# Mutating a nanobody against PilT

The starting design was a 116-residue nanobody that sat against a largely helical face of the bacterial twitching motility protein PilT, with its CDR3 reaching onto the neighbouring strands.

Target sequence: MIQLIVGEKGKGKTKVLLEKLGEAAASAKGNVVFIDKDMSHIYEVKNSVRLINCSEYGITNPDEFNGFVSGIMSADHDLEDLFIDRFLLVSYQKDKDEVADSLRKIEELSNKSDVKITVSLSLSKEQLPADLQEKVLVAL

Starting nanobody: EVQLQASGGGLVQAGGSLRLSCAASRSIFDFVILGWYRQAPGKQRELVASIVGPSIPLYPDSVKGRFAISRDNAENTVYLQMNSLKPEDTAVYYCNTTDRRWESFWGQGTQVTVSS

Backbone model:
Amino acid sequence: MIQLIVGEKGKGKTKVLLEKLGEAAASAKGNVVFIDKDMSHIYEVKNSVRLINCSEYGITNPDEFNGFVSGIMSADHDLEDLFIDRFLLVSYQKDKDEVADSLRKIEELSNKSDVKITVSLSLSKEQLPADLQEKVLVAL
Amino acid sequence: EVQLQASGGGLVQAGGSLRLSCAASRSIFDFVILGWYRQAPGKQRELVASIVGPSIPLYPDSVKGRFAISRDNAENTVYLQMNSLKPEDTAVYYCNTTDRRWESFWGQGTQVTVSS
């Protein structure tokens, strides 16, 4: 299952994401992983959550990001929840038309692995195709 | 704790090649992330190659097409093939692994020096 947190930059998406992350960490029996572009939120994340700075792994385009996520899911069999902040930035999106395709690939990985994935995006709900609008948990 | 031993460094002329090895004290199949890093004097440590689970290798643009990471699960060894070496590739090279508990382990480095 994929869940989207959407809104323009500066609308508080990261705060909402961190709140959902805290809830997941409190109830999780398996691993909770948080992917971000940098380590700026390290002091806002519980010690039980694994923060990944994806800029450290050589990702340069959306397909490589999808492979990175797929690799984590394949290697960590105890993964319950995956949180991705600043999706457009961490996945190297250059074109709005590519965003939906990338999200659908992430959704496919989520369903295959039975891992809940929560993603923050700096765009409005109306900028998403209808099928992805149905996945919006929070619009800011 | 995991012990990692990097080797294979040395002095090479620009345009040359080197292959680095990183031997692990336990099965590398159990790791989520395998990586090679380098640190030049006065600079921050930087990634030059990674493998995440069974996915394809990842490289920053500075080495893409020149460096290749691989692994031999039977030998518990990670390799870095470095081709078309440039003086700016001069650094101490380190291997790093992250296990399924998300604990990170660093090896001792091996010096690579590329002369012009």

Numbering is sequential along each chain and follows no antibody scheme. All structures and outcomes here were computed, so experiments might show something different.

The binder's Ile33, Leu47 and Leu58 gathered around target Tyr57, while binder Val52 lay against a helix. In CDR3, Trp102 rested between that helix and the strands. Salt bridges joined binder Lys64 to target Glu64, and binder Glu103 to target Arg50. Each candidate was compared with the parent sequence, meaning the best design up to that point.

## W102Y

Binder Trp102 packed against target Val33, Arg50, Ile52 and Ile72 and hydrogen-bonded to Asp76. With W102Y, predicted binding held steady, and the parent sequence was kept. Tyrosine gave up Ile72 but packed against Asp76 and kept the hydrogen bond, suggesting that either polar aromatic could serve.

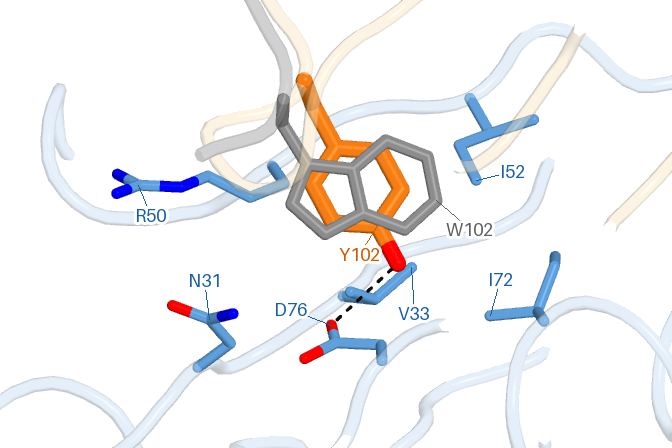
W102Y, with the old side chain gray, the new one orange, and target residues including Val33, Arg50 and Asp76 blue. Throughout, dashed lines are the polar contacts of just the one model drawn; the description keeps to bonds found in a majority of the models.

## Y59W

Tyr59 in CDR2 only grazed target Gly58 and Thr60. With Y59W in place, predicted binding fell. The candidate could not be placed reliably on the target; perhaps the larger ring fitted poorly beside that loop.

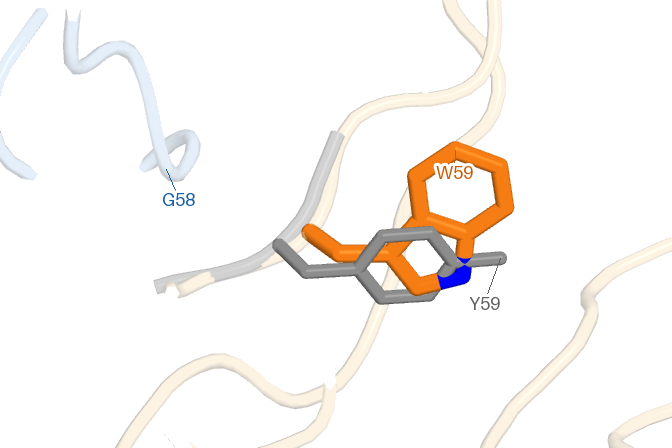
Y59W beside target Gly58.

## V52M/W102Y

This candidate repeated the Trp102 swap and changed binder Val52, which lay on target Phe68, Gly71 and Ile72. The predictions placed V52M/W102Y below the parent sequence, with no dependable binding geometry. Since W102Y alone had been neutral, methionine was the likely cause. Gly71 lets a partner approach the helix closely, which may suit a short side chain.

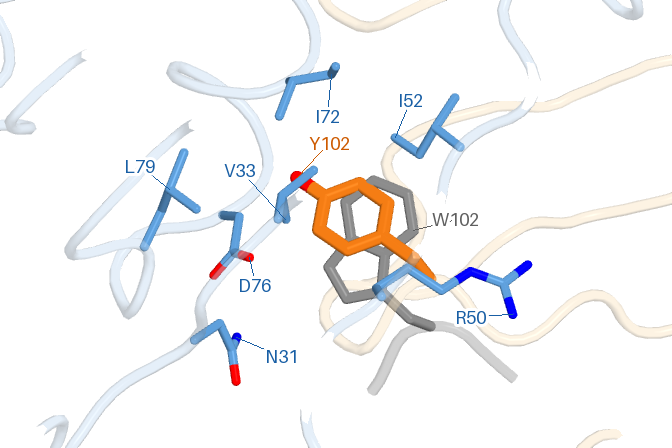
W102Y in the double mutant, near target Val33, Arg50, Ile72 and Asp76.

## S50N/G53Y

Binder Ser50 hydrogen-bonded to the backbone of target Tyr57, and binder Gly53 brushed target Gly71 and Ala75. When S50N/G53Y was applied, computed binding went down. No convincing pose emerged. Asparagine may have been too long for the hydrogen bond, or tyrosine may have crowded the helix.

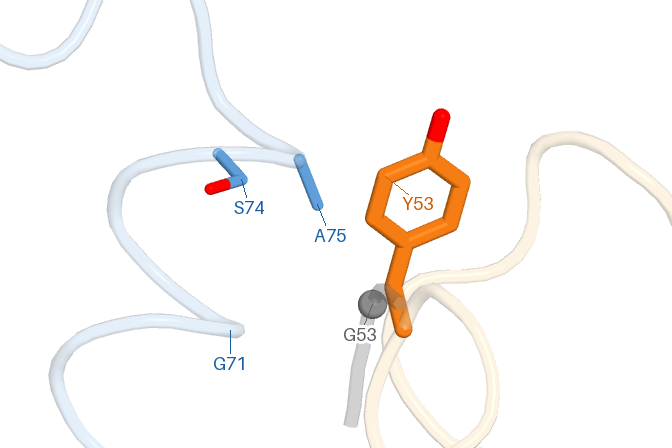
G53Y near target Gly71, Ser74 and Ala75.

## I33V

Ile33 in CDR1 leaned on target Tyr57. In the I33V variant, the modelled interaction was weakened and the nanobody's placement became uncertain. Valine is one carbon smaller and may have covered the aromatic ring less well.

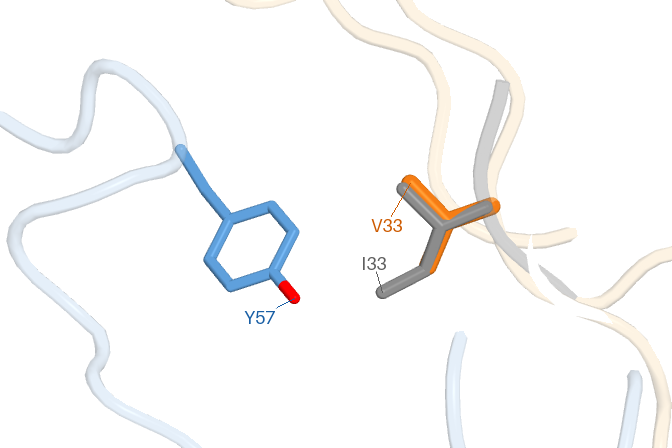
I33V next to target Tyr57.

## S50N/G53D

Binder Ser50, bonded to the target's Tyr57 backbone, again became asparagine, while binder Gly53, close to the helix, became aspartate. With S50N/G53D engineered in, the nanobody was predicted to be a looser partner and had no well-defined pose. Burying a carboxylate could be costly, but both Gly53 candidates carried S50N, so the cause remained open.

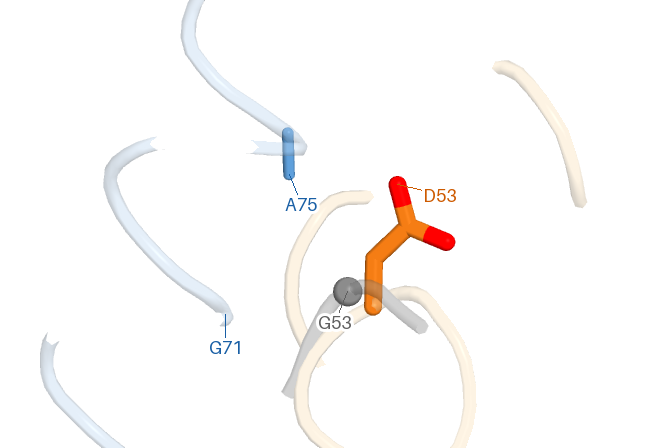
G53D laid onto the earlier design's pose, near target Gly71 and Ala75.

## I28L/T98I

Neither Ile28 in CDR1 nor Thr98 in CDR3 made lasting contact with the target. With I28L/T98I, predicted binding improved, and this became the parent sequence. Ile98 just reached target Tyr57, although binder Ser50 lost its hydrogen bond. Extra hydrophobic surface near that ring may have helped, but neither mutation was tried alone.

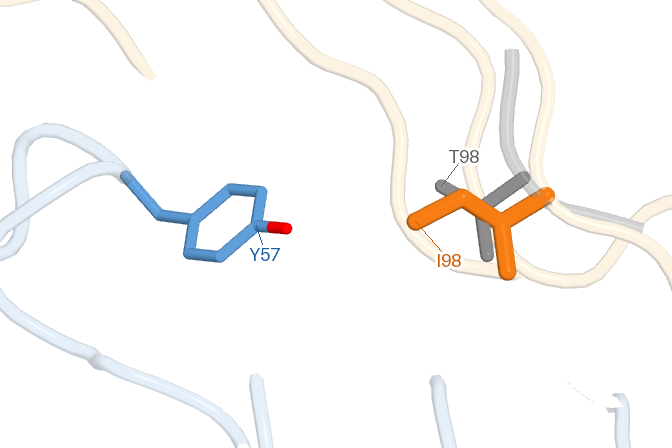
T98I beside target Tyr57.

## F29D

Phe29 in CDR1 had no consistent partner on the target. With F29D in place, computed binding rose, and the mutation was carried forward. Asp29 also stayed clear of the target, while binder Ile56 gained packing against target Gly67. The effect was presumably indirect, perhaps through the shape of CDR1.

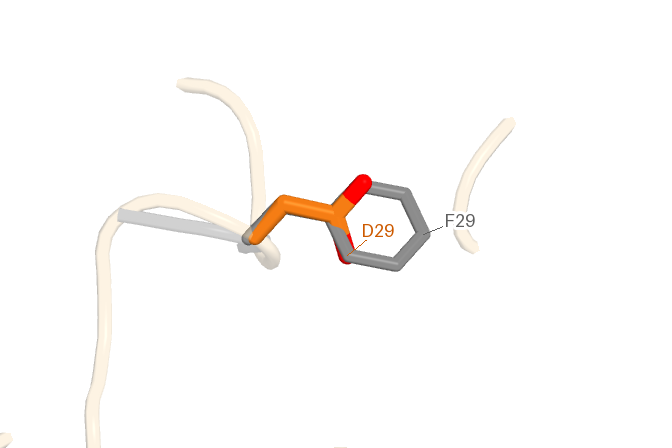
F29D, with no target residue near enough to draw.

## W102Y on the I28L/F29D/T98I background

Binder Trp102, still against target Val33, Arg50, Ile52 and Ile72 and bonded to Asp76, was again changed to tyrosine. The predictions placed this candidate above the parent sequence, and it was adopted.

Tyr102 made the same trade as before, Ile72 for packing on Asp76. Elsewhere, binder Ser50 recovered its hydrogen bond, and binder Ile33 and Leu58 picked up target Phe68 and Gly58, respectively. In this background, the smaller ring may have let the whole nanobody settle better.

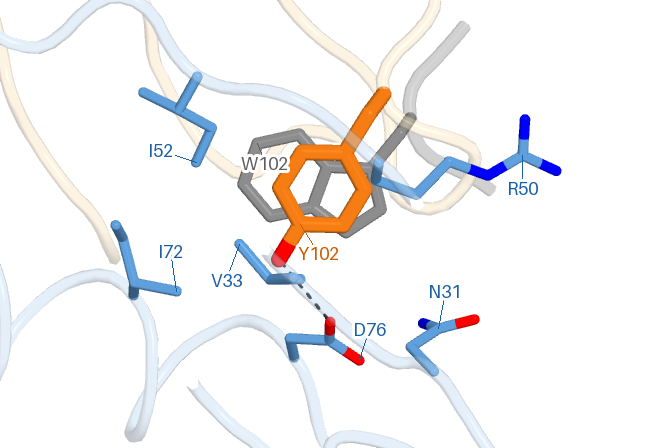
W102Y among target Val33, Arg50, Ile52, Ile72 and Asp76.

## R101I/Y102A

Binder Arg101 hydrogen-bonded through its backbone to target Arg50, bringing two positive charges close. Binder Tyr102 lay against target Val33, Arg50, Ile52 and Asp76. When R101I/Y102A was applied, predicted binding dropped sharply, leaving no reliable pose. Losing the ring and its hydrogen bond probably outweighed any relief of charge repulsion, though Ile101 may also have done harm.

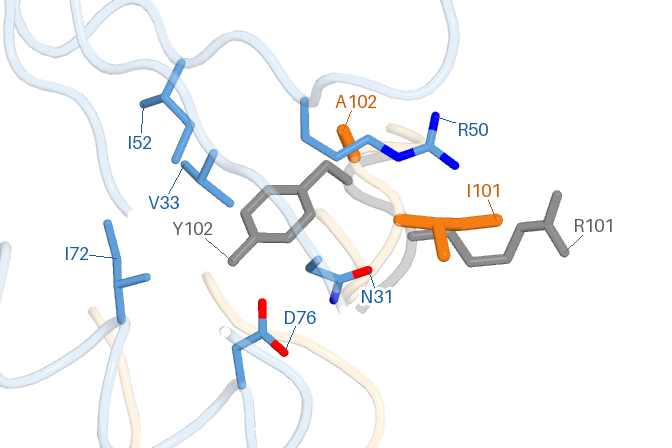
R101I/Y102A laid onto the earlier design's pose, near target Val33, Arg50 and Asp76.

## I56V

Ile56 in CDR2 rested on target Gly67. In the I56V variant, the computed interaction was weakened. Valine made no consistent contact, and binder Ile33 lost target Phe68. In this loop, the shorter side chain apparently could not reach the helix.

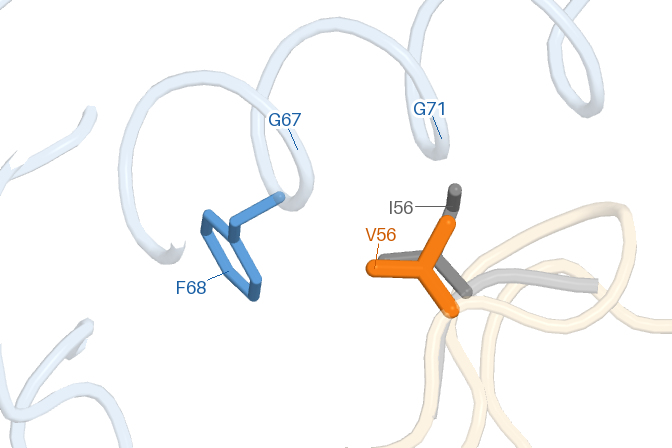
I56V near target Gly67, Phe68 and Gly71.

## L34I/I56V/Y102W

Binder Leu34 had no regular target contact, Ile56 touched target Gly67, and Tyr102 occupied the patch by target Asp76. With L34I/I56V/Y102W engineered in, the nanobody was expected to be a looser partner.

Trp102 regained target Ile72 and added a backbone hydrogen bond to Arg50. However, Val56 lost touch with the helix, and the binder's Ile33, Ser50 and Leu58 gave up the contacts that had arrived with tyrosine. Local gains seemingly did not repay poorer seating elsewhere.

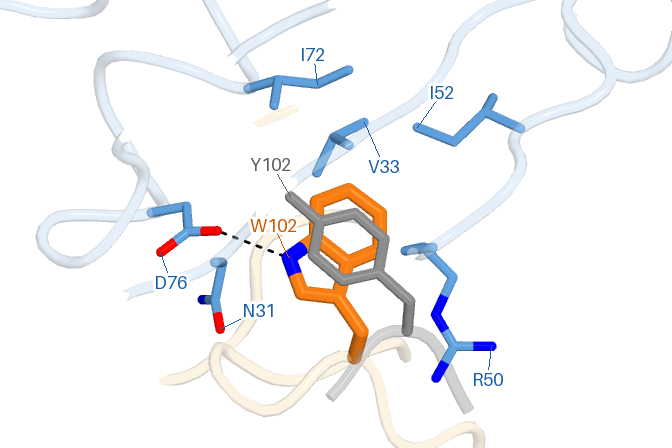
Y102W among target Val33, Arg50, Ile52, Ile72 and Asp76.

## D30S

Asp30 in CDR1 made no persistent contact with the target. With D30S, predicted binding weakened. Serine made none either, and binder Ile33 lost its packing on target Phe68. The contacts offered no direct explanation.

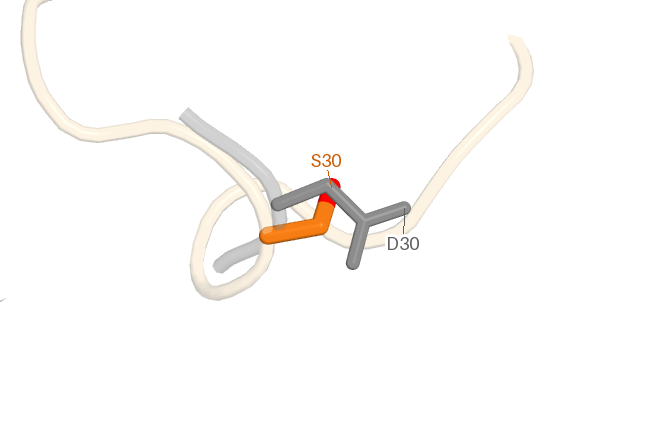
D30S, with no target residue close enough to show.

## S55D/I56V/P57K

Of these CDR2 neighbours, only Ile56 consistently touched the target, at Gly67. With S55D/I56V/P57K in place, modelled binding rose, and all three mutations were kept. Asp55 and Lys57 found no stable partners, but Val56 packed on Gly67, as it had not in earlier candidates. Replacing the flanking serine and rigid proline may have reshaped the loop and brought valine within reach.

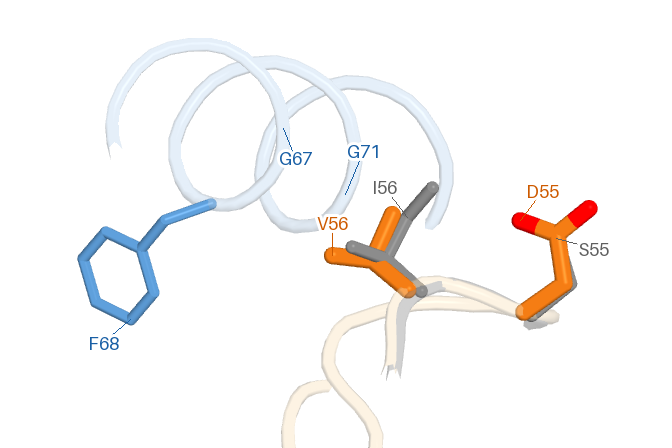
S55D and I56V, with target Gly67, Phe68 and Gly71.

## I33V/I98F

By now, binder Ile33 and Ile98 both packed against target Tyr57. The predictions placed I33V/I98F far below the parent sequence. Both new side chains still touched Tyr57, but binder Arg100 lost its backbone hydrogen bond to target Asn31. I33V had already been unfavorable alone, and the bulky phenylalanine may also have displaced CDR3.

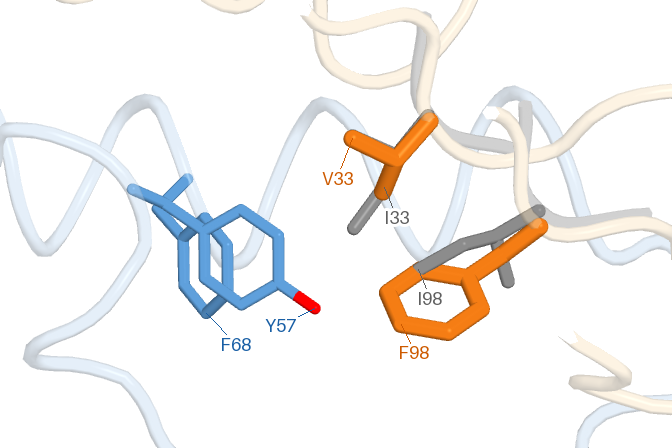
I33V/I98F beside target Tyr57 and Phe68.

## The design carrying I28L/F29D/S55D/I56V/P57K/T98I/W102Y

The best design was the one completed by S55D/I56V/P57K. It was predicted to bind far better than the start, with a confidently modelled interface.

Final sequence: EVQLQASGGGLVQAGGSLRLSCAASRSLDDFVILGWYRQAPGKQRELVASIVGPDVKLYPDSVKGRFAISRDNAENTVYLQMNSLKPEDTAVYYCNTIDRRYESFWGQGTQVTVSS

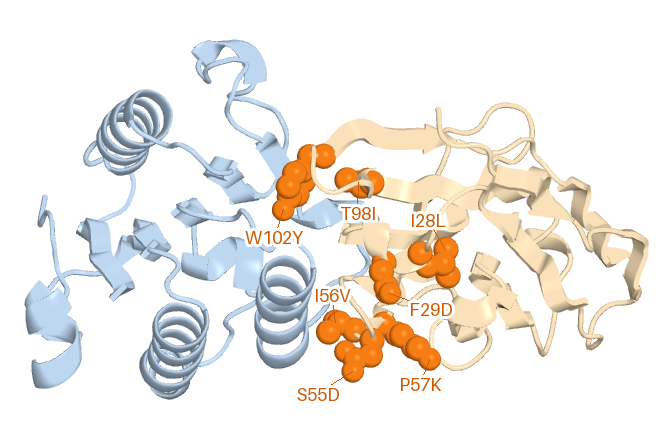
The final complex, with the target pale blue, the binder pale orange and side chains that differ from the start as orange spheres.

## What PilT wants from a binder

The predictions favored aliphatic cover around target Tyr57, supplied by binder Ile33, Leu47, Leu58 and Ile98, with Ser50 bonding to its backbone. Against the helix bearing target Gly67 and Gly71, they favored compact hydrophobic side chains: valine at binder position 52, and isoleucine at 56 or valine when flanked by Asp55 and Lys57.

Binder position 102 suited an aromatic ring able to hydrogen-bond to target Asp76, with tyrosine preferred in the later background. Polar anchors came from binder Lys64, paired with target Thr60 and Glu64, and from the backbones of binder Arg100 and Arg101, bonded to target Asn31 and Arg50.

The predictions argued most strongly against R101I/Y102A and I33V/I98F. They also disfavored shortening binder Ile33, lengthening Val52, enlarging Tyr59, changing Asp30 to serine, and enlarging Ser50 and Gly53 together.